User: What surface does this antibody Fv cover on its target, a DUF86 domain-containing protein from Nitrobacteraceae?

Target: MPGRDRHCRTARSGRCRPHPDGSCAVAVSRRSVLDWLNDIIAWGERLEGHLAGVSYEGFLNDPKTQDAAAKCAEAIGVAANELAKLDPTLEARFPELQLGLAYRARNKLSHGYYMVEQQIVWTTVTISIPQTVAAARRAKYLF

Starting Fv: VH: EVQLQESGPSLVKPSQTLSLTCSVTGDSITSNYWNWIRKFPGNKLEYMGYIFPDGATYYNPSLESRISITRDTSKNQYYLQLNSVTTEDTATYFCARAGQGLKLDYWGQGTTLTVSS VL: QAVVTQESALTTSPGETVTLTCRSSTGAVTNGHIVNWVQEKPDHLFTGLIGGKGNRLPGVPARFSGSLIGDKAALTITGAQTEDEAIYFCALRHKTQWVFGGGTKLTVL

In silico complex, binder last:
């Protein structure tokens, strides 16, 4: 995309609709179903990287890795919720995505992971989230 | 052009395991979904199951205790095993690709398998 | 235990428009279903026609279209041709389970 959305004439901000005075309204690209699926996948691959070679015992003693994993899970849950809002039929067509479950897992980690046993956090980031990520890769075949 | 071809025995005895191979050319079995479907005498089709690009499988619940779908990515082949067969498993067996949108676009020519003593 | 029902046979003539339907025992066919239509010609020659929400597969003649009509999935052949004589199956996917219909034998006289 040329210079800050080169389909827009202004050198400033880069996103616009042409108007007689040369100004551009800021155009915010709407995110597609594929964009949200790709976000789920990208955050999932980042999570996998953070957990590579990490045992449960190691996870329990590593707040940095715990925080990184929680951030990835949180981002995935947000993307899952946005995806469900954008295409309400998607989960019916591809129920293995479990978009509602992914969002609820994010809410758990955001509001009360310090009130929840680390075993539940560990299961979420090593089993449940990878399943959602795999399902996201499969769901791309709908498009 | 994508082509699929089934191979395996044409006759299996009751209680034995049915084993079939689907050989794929023109596409990689690590892309798209790869399916097994069978057609009974009387023109009834039954969707048996499939294997995803990542190697995970989904099976028709009616077959779940007996079915296994596997693959060999180096040979570009995927396989059907159906355990404990009975004469009711006599059918023509097809492999088929589900491409973009889960469209069943390419099919093998089928192989007829009879379960008989 | 879903049952998918299709007309057992239909007859049409060249140039006519014919519509085949696909009904589910579990309720209406909706946008929450994935629908496939496949054509079987002699010697078990299966060809995919319509997938997803009724878009034609590449290479499928423009006369074939898929839609939802009322509570059913439908395959419409606009201007049927003699080579369209075949058995047509629908397959419905909902909640990860695929179920085929019994097939419609289309005769073009």
């Amino acid at each position: 995309m040329p210079g800050r959305d080169r389909h827009c004439r202004t050198a400033r901000s880069g996103r616009c609709r042409p108007h007689p005075d040369g100004s551009c309204a800021v155009a915010v690209s709407r995110r597609s179903v594929l964009d949200w699926l790709n976000d789920i996948i990208a955050w999932g691959e980042r999570l996998e990287g953070h957990l590579a070679g990490v045992s449960y015992e190691g996870f329990l003693n590593d707040p940095k890795t715990q925080d990184a994993a929680a951030k990835c899970a949180e981002a995935i849950g947000v993307a899952a919720n946005e995806l469900a809002k954008l295409d309400p039929t998607l989960e019916a067509r591809f129920p293995e995505l479990q978009l509602g479950l992914a969002y609820r897992a994010r809410n758990k980690l955001s509001h009360g992971y310090y009130m929840v046993e680390q075993q539940i956090v560990w299961t979420t980031v090593t089993i449940s989230i990878p399943q959602t990520v795999a399902a996201a890769r499969r769901a791309k075949y709908l498009f | 052009e994508v082509q699929l071809q089934e191979s395996g025995p044409s006759l299996v005895k009751p209680s034995q395991t049915l084993s079939l191979t689907c050989s794929v050319t023109g596409d990689s079995i690590t892309s798209n979904y790869w399916n097994w479907i069978r057609k009974f005498p009387g023109n009834k089709l039954e969707y048996m199951g499939y294997i995803f690009p990542d190697g995970a499988t989904y099976y028709n619940p009616s077959l779940e205790s007996r079915i296994s779908i596997t693959r060999d990515t180096s040979k570009n082949q995927y396989y059907l095993q159906l355990n404990s067969v009975t004469t009711e498993d006599t059918a023509t067996y097809f492999c088929a690709r589900a491409g973009q949108g889960l469209k069943l676009d390419y099919w093998g020519q089928g192989t007829t398998l009879t379960v008989s003593s | 235990q879903a049952v998918v029902t299709q007309e057992s046979a239909l007859t049409t003539s060249p140039g006519e428009t014919v519509t085949l339907t696909c009904r589910s025992s579990t309720g209406a066919v909706t946008n929450g279903h994935i629908v496939n239509w496949v054509q079987e010609k002699p010697d078990h020659l299966f060809t995919g026609l319509i997938g997803g929400k009724g878009n034609r597969l590449p290479g499928v003649p423009a006369r074939f279209s898929g839609s939802l009509i009322g509570d059913k999935a439908a395959l419409t052949i606009t201007g049927a041709q003699t080579e369209d004589e075949a058995i047509y199956f629908c397959a419905l996917r909902h909640k990860t389970q695929w179920v085929f219909g019994g097939g419609t034998k289309l005769t073009v006289l």

Model: It covers the end of the target's last helix and a neighboring helical stretch. VH meets target Arg138, Tyr141, Leu142 and Phe143, while VL reaches Thr89, Arg93 and Leu142. Numbering runs sequentially along each chain, without an antibody scheme. All structures and binding effects here are computed, and confirming them would take experiments.

User: What does VH Phe52Glu/Gln100Ile do? Phe52 lies against target Arg138, and Gln100 touches target Phe143 and hydrogen-bonds to its backbone.

Model: This variant scores far below the starting design, which remains the incumbent. No reliable binding arrangement emerges. Losing an aromatic face or a hydrogen-bonding side chain could each hurt, but their effects cannot be separated.

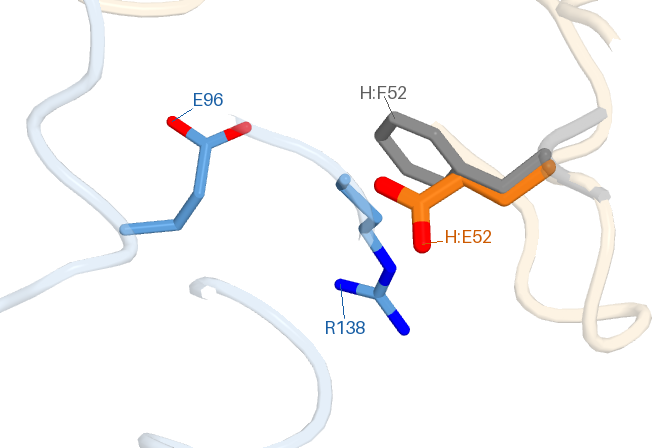
VH Phe52Glu is overlaid on the earlier pose near target Glu96 and Arg138, with the old side chain gray, the new one orange and target residues blue. The close-ups each come from a single predicted structure, whose polar contacts are dashed; the text counts only contacts that most of the models share.

User: And VL Arg93Asn? This CDR-L3 arginine hydrogen-bonds to the backbone of the target's own Arg93.

Model: It comes out far behind in the prediction, with no dependable placement on the target. Asparagine may be too short to reach that backbone.

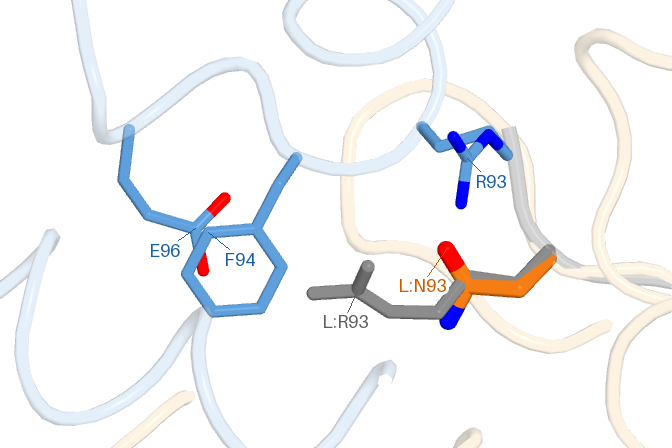
VL Arg93Asn is overlaid on the earlier pose near target Arg93, Phe94 and Glu96.

User: What about VH Gln100Arg on its own, at the CDR-H3 contact with target Phe143?

Model: It scores above the start and becomes the incumbent. Arginine keeps the backbone hydrogen bond and the packing, and VL Lys53 now touches Phe143 too. Since Phe143 ends the modelled chain, a positive side chain may suit its terminal carboxylate.

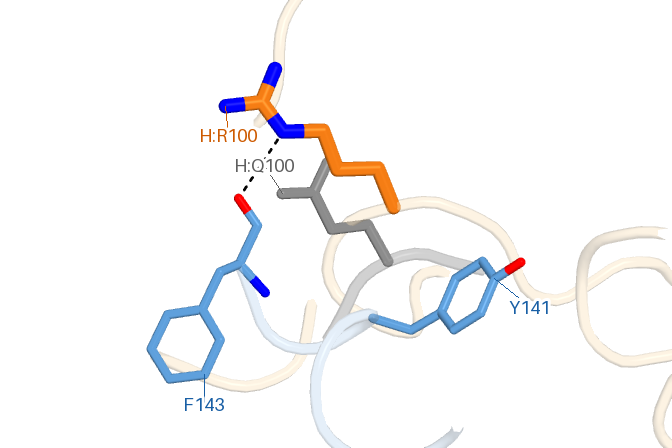
VH Gln100Arg is shown with target Tyr141 and Phe143.

User: VL Gly52, in CDR-L2, only grazes target Leu142. How does Gly52Phe fare?

Model: The variant comes out behind the incumbent in the prediction. The ring contacts target Arg93 and Leu142, but VH Asn32 loses its hydrogen bond to Tyr141, VH Tyr33 its packing on Arg138, and VL Ile34 its contact with Phe94. The bulk probably disturbs more than it adds.

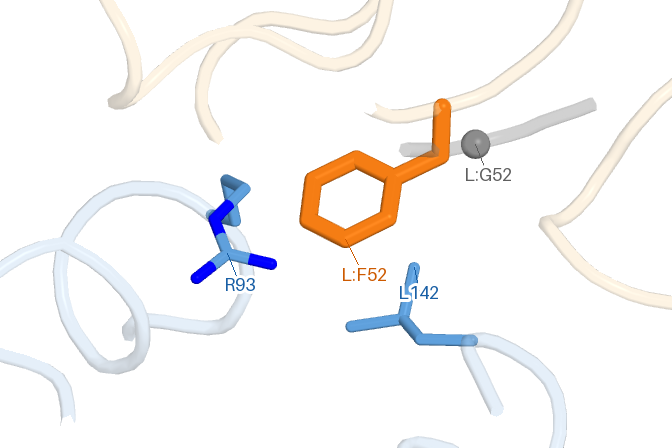
VL Gly52Phe is shown with target Arg93 and Leu142.

User: What happens with VL Thr96His? The CDR-L3 threonine just brushes target Pro95 and Glu96.

Model: It scores below the incumbent. Histidine rests against Glu96, while VL Asn31 leaves target Thr89 and VL Ile34 leaves Arg93 and Phe94. The larger ring may nudge CDR-L1 off the surface.

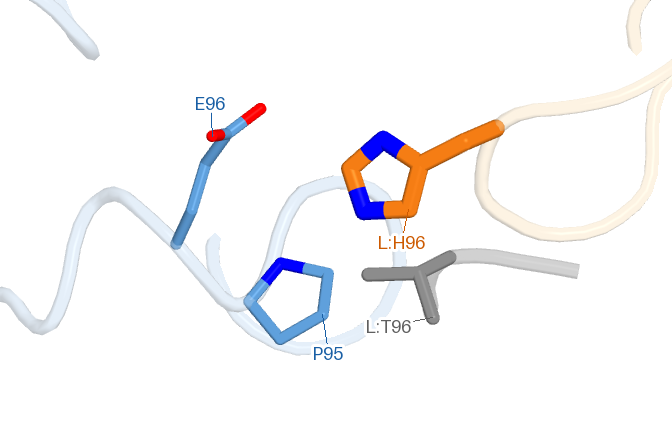
VL Thr96His is shown with target Pro95 and Glu96.

User: And VH Gly99Phe, where the CDR-H3 glycine is hardly in contact with target Tyr141?

Model: That lands far behind in the prediction. The binder shifts, and phenylalanine finds no stable partner. VH Tyr33 and Phe52 move onto target Leu142, and the hydrogen bonds from VH Asn32 to Tyr141 and from Tyr33 to Arg138 disappear. The original arrangement seems to have no room for a ring here.

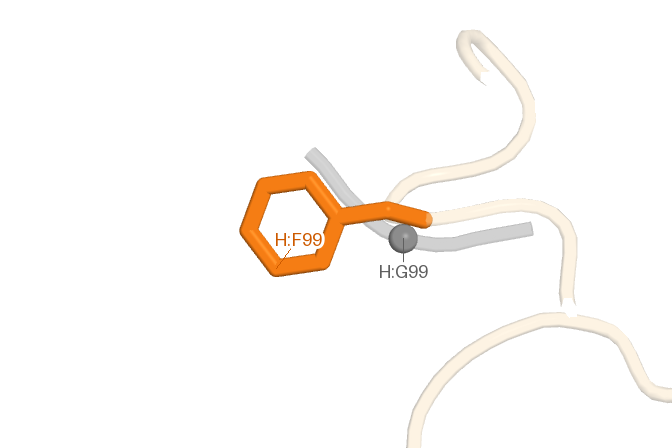
VH Gly99Phe is shown with the old binder overlaid on the new pose and no target residue near enough to draw.

User: How about VL Gly32Ile/Ile34Leu in CDR-L1? Gly32 skims target Thr89, Ala92 and Arg93, and Ile34 sits against Arg93, Phe94 and Leu142.

Model: The pair comes out ahead in the prediction, and both mutations carry forward. Ile32 takes over target Arg93, while Leu34 keeps Leu142. VH Ala56 gains contact with Arg138, and VL Lys53 leaves both Phe143 and the like-charged Arg93. Better nonpolar packing and less repulsion are plausible reasons, though neither mutation can be credited alone.

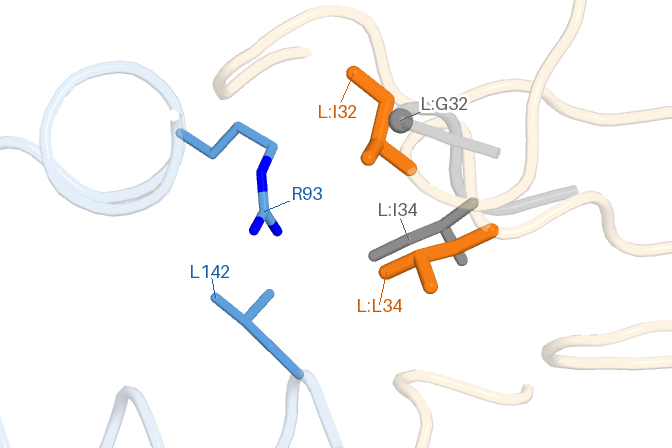
VL Gly32Ile/Ile34Leu is shown with target Arg93 and Leu142, with the old binder overlaid on the new pose.

User: With VH Ala56 now touching target Arg138 from CDR-H2, what does Ala56Phe do?

Model: It scores above the incumbent and replaces it. The ring spans target Glu96 and Arg138, and VL Lys95 picks up Ala92. A broad aromatic face suits arginine's flat charged group, which may outweigh two losses: VH Leu102's contact with Leu142 and VL Arg93's hydrogen bond.

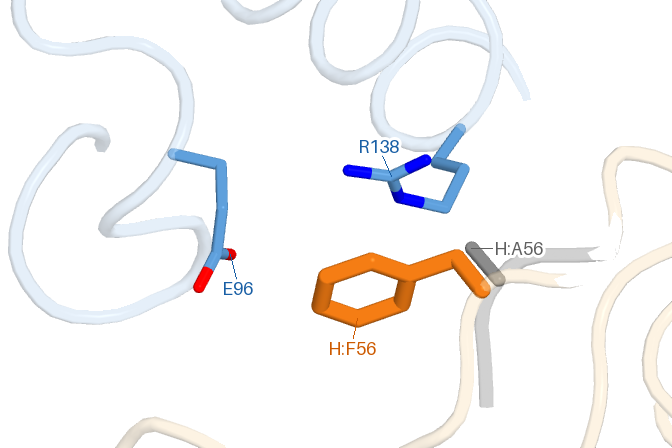
VH Ala56Phe is shown with target Glu96 and Arg138.

User: VH Gly101 makes a backbone-to-backbone hydrogen bond with target Tyr141. What about Gly101Ala?

Model: It scores about level with the incumbent, so glycine stays. The hydrogen bond persists, and the methyl group apparently fits without adding anything useful.

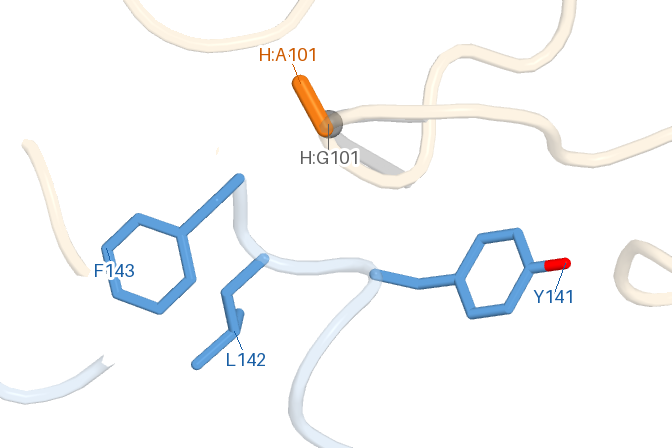
VH Gly101Ala is shown with target Tyr141, Leu142 and Phe143.

User: And next door, VH Leu102Val? The leucine lies against target Tyr141 and also bonds to it through the backbone.

Model: This variant falls far behind in the prediction. Valine keeps both interactions and adds target Leu142, while VL Lys95 loses Ala92. Those contacts do not explain so large a drop, though branching close to the backbone might strain the loop.

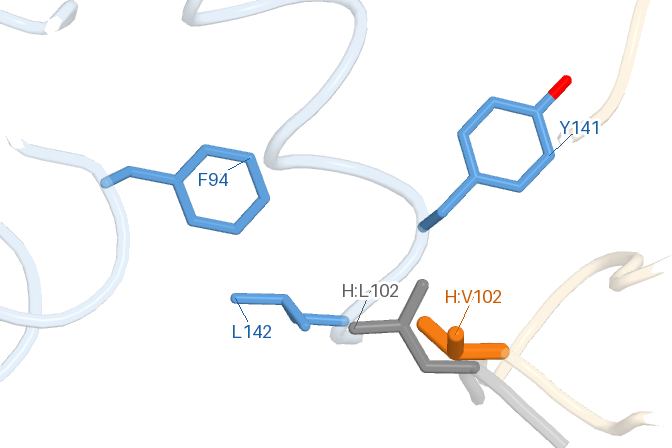
VH Leu102Val is shown with target Phe94, Tyr141 and Leu142.

User: How does VH Phe56Lys fare, replacing the ring that spans target Glu96 and Arg138?

Model: It scores far below the incumbent. Lysine touches only Arg138 and forms no salt bridge with Glu96. VH Tyr58 picks up Glu96, but VH Tyr33 stops packing on Arg138, and VH Asn32 and Leu102 on Tyr141. A flexible positive chain beside arginine is probably a poor substitute for the ring.

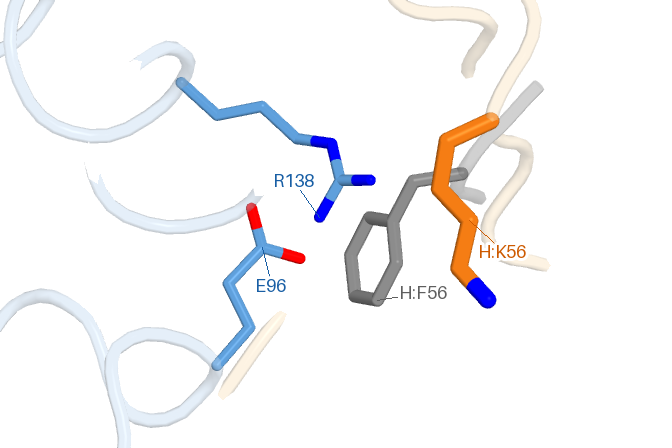
VH Phe56Lys is shown with target Glu96 and Arg138.

User: VL Thr96 now rests on target Arg93 and Pro95. What does Thr96Asn do?

Model: It comes out behind in the prediction. Asparagine trades that packing for a hydrogen bond to target Glu96, and VL Lys95 loses Ala92. As with histidine, reaching Glu96 seems not to make up for threonine's compact fit.

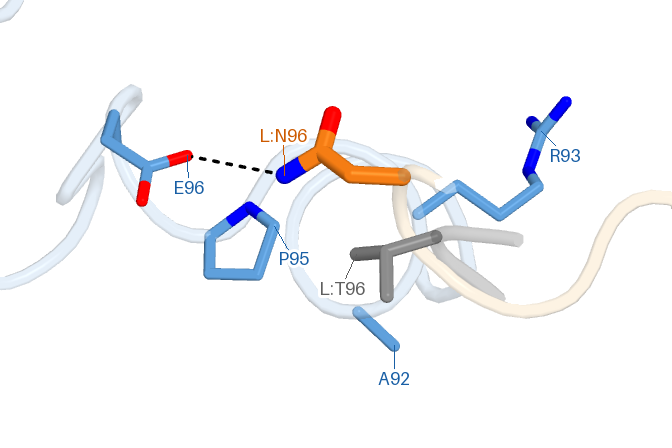
VL Thr96Asn is shown with target Ala92, Arg93, Pro95 and Glu96.

User: What about VH Gly101Asp, back at the backbone hydrogen bond to target Tyr141?

Model: The variant scores far below the incumbent. The bond survives, but VH Arg100 no longer packs on target Phe143, nor VH Asn32 and Leu102 on Tyr141. Since alanine is tolerated, the likely trouble is aspartate's size or its charge near the target's chain end.

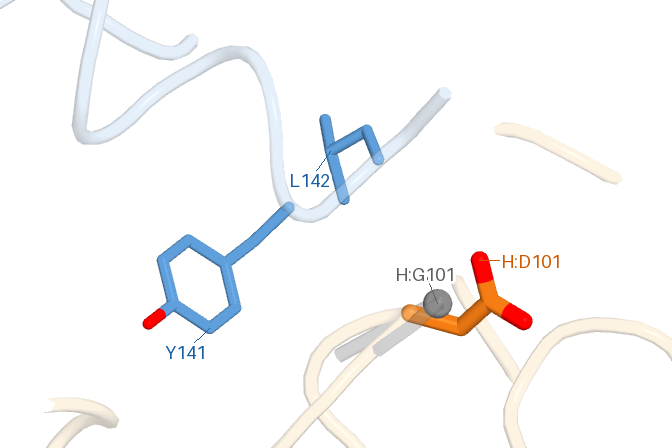
VH Gly101Asp is shown with target Tyr141 and Leu142.

User: And VH Gly99Leu, at the glycine that grazes target Tyr141?

Model: It ends up far behind in the prediction, and no trustworthy complex results. Together with phenylalanine, this suggests that the loop needs glycine's small size or backbone freedom here.

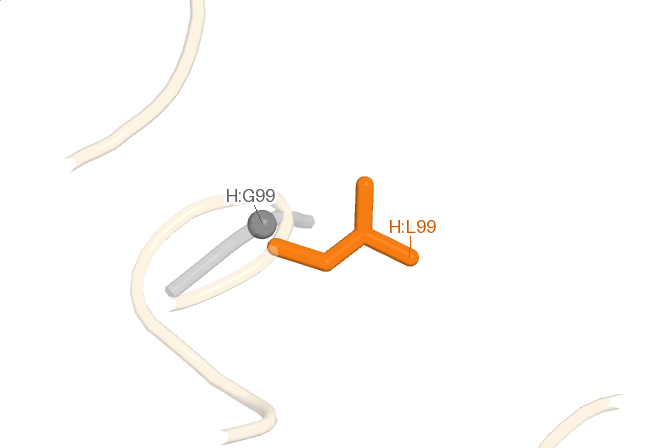
VH Gly99Leu is overlaid on the earlier pose, with no target residue near enough to draw.

User: What happens with VH Leu102Thr, given leucine's packing and backbone bond with target Tyr141?

Model: It scores far below the incumbent. Threonine loses both and touches target Leu142. VH Arg100 moves from Phe143 to Tyr141, VL Lys53 bonds to the Phe143 backbone, and VL Lys95 leaves Ala92. Threonine and valine are both shorter than leucine and branch earlier, so shape may matter more than polarity.

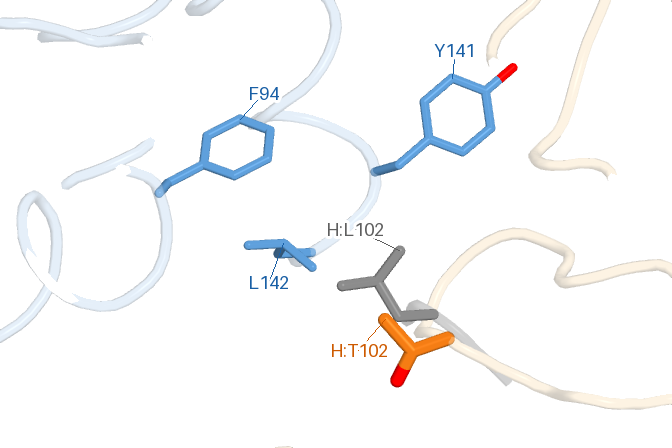
VH Leu102Thr is shown with target Phe94, Tyr141 and Leu142.

User: Which design is best overall?

Model: The incumbent carrying VH Ala56Phe/Gln100Arg and VL Gly32Ile/Ile34Leu. It scores far above the start, and its interface is predicted with confidence.

Final Fv: VH: EVQLQESGPSLVKPSQTLSLTCSVTGDSITSNYWNWIRKFPGNKLEYMGYIFPDGFTYYNPSLESRISITRDTSKNQYYLQLNSVTTEDTATYFCARAGRGLKLDYWGQGTTLTVSS VL: QAVVTQESALTTSPGETVTLTCRSSTGAVTNIHLVNWVQEKPDHLFTGLIGGKGNRLPGVPARFSGSLIGDKAALTITGAQTEDEAIYFCALRHKTQWVFGGGTKLTVL

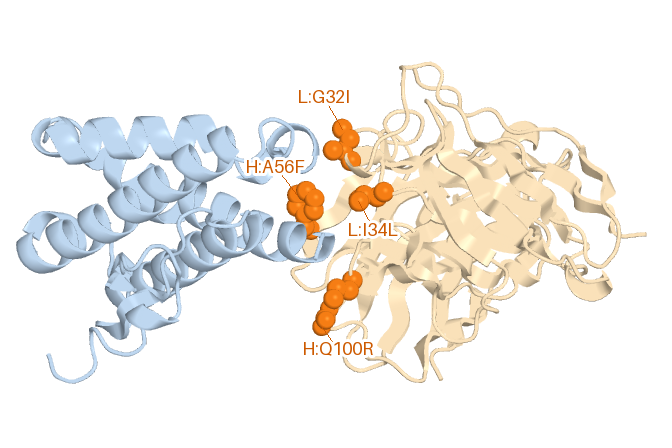
The whole final complex is shown with the target pale blue, the binder pale orange and side chains that differ from the start as orange spheres.

User: So what does this target want from a binder?

Model: The predictions favor a close grip on the end of the last helix. Target Tyr141 takes backbone hydrogen bonds from VH Asn32, Gly101 and Leu102. Target Arg138 is flanked by the aromatic VH Tyr33, Phe52 and Phe56 and forms a salt bridge with VH Asp54, while Phe143 suits arginine at VH 100. CDR-H3 does best with glycine at 99, glycine or alanine at 101, and leucine at 102.

In VL, they favor the aliphatic pair Ile32 and Leu34 against target Arg93 and Leu142, and compact Thr96 against Arg93 and Pro95. VL Arg93 looks worth keeping, although its hydrogen bond is absent from the final model.

They disfavor bulk at VH 99 or VL 52, lysine at VH 56, aspartate at VH 101, valine or threonine at VH 102, and histidine or asparagine at VL 96. A new contact seldom helps predicted binding when it unsettles those already in place.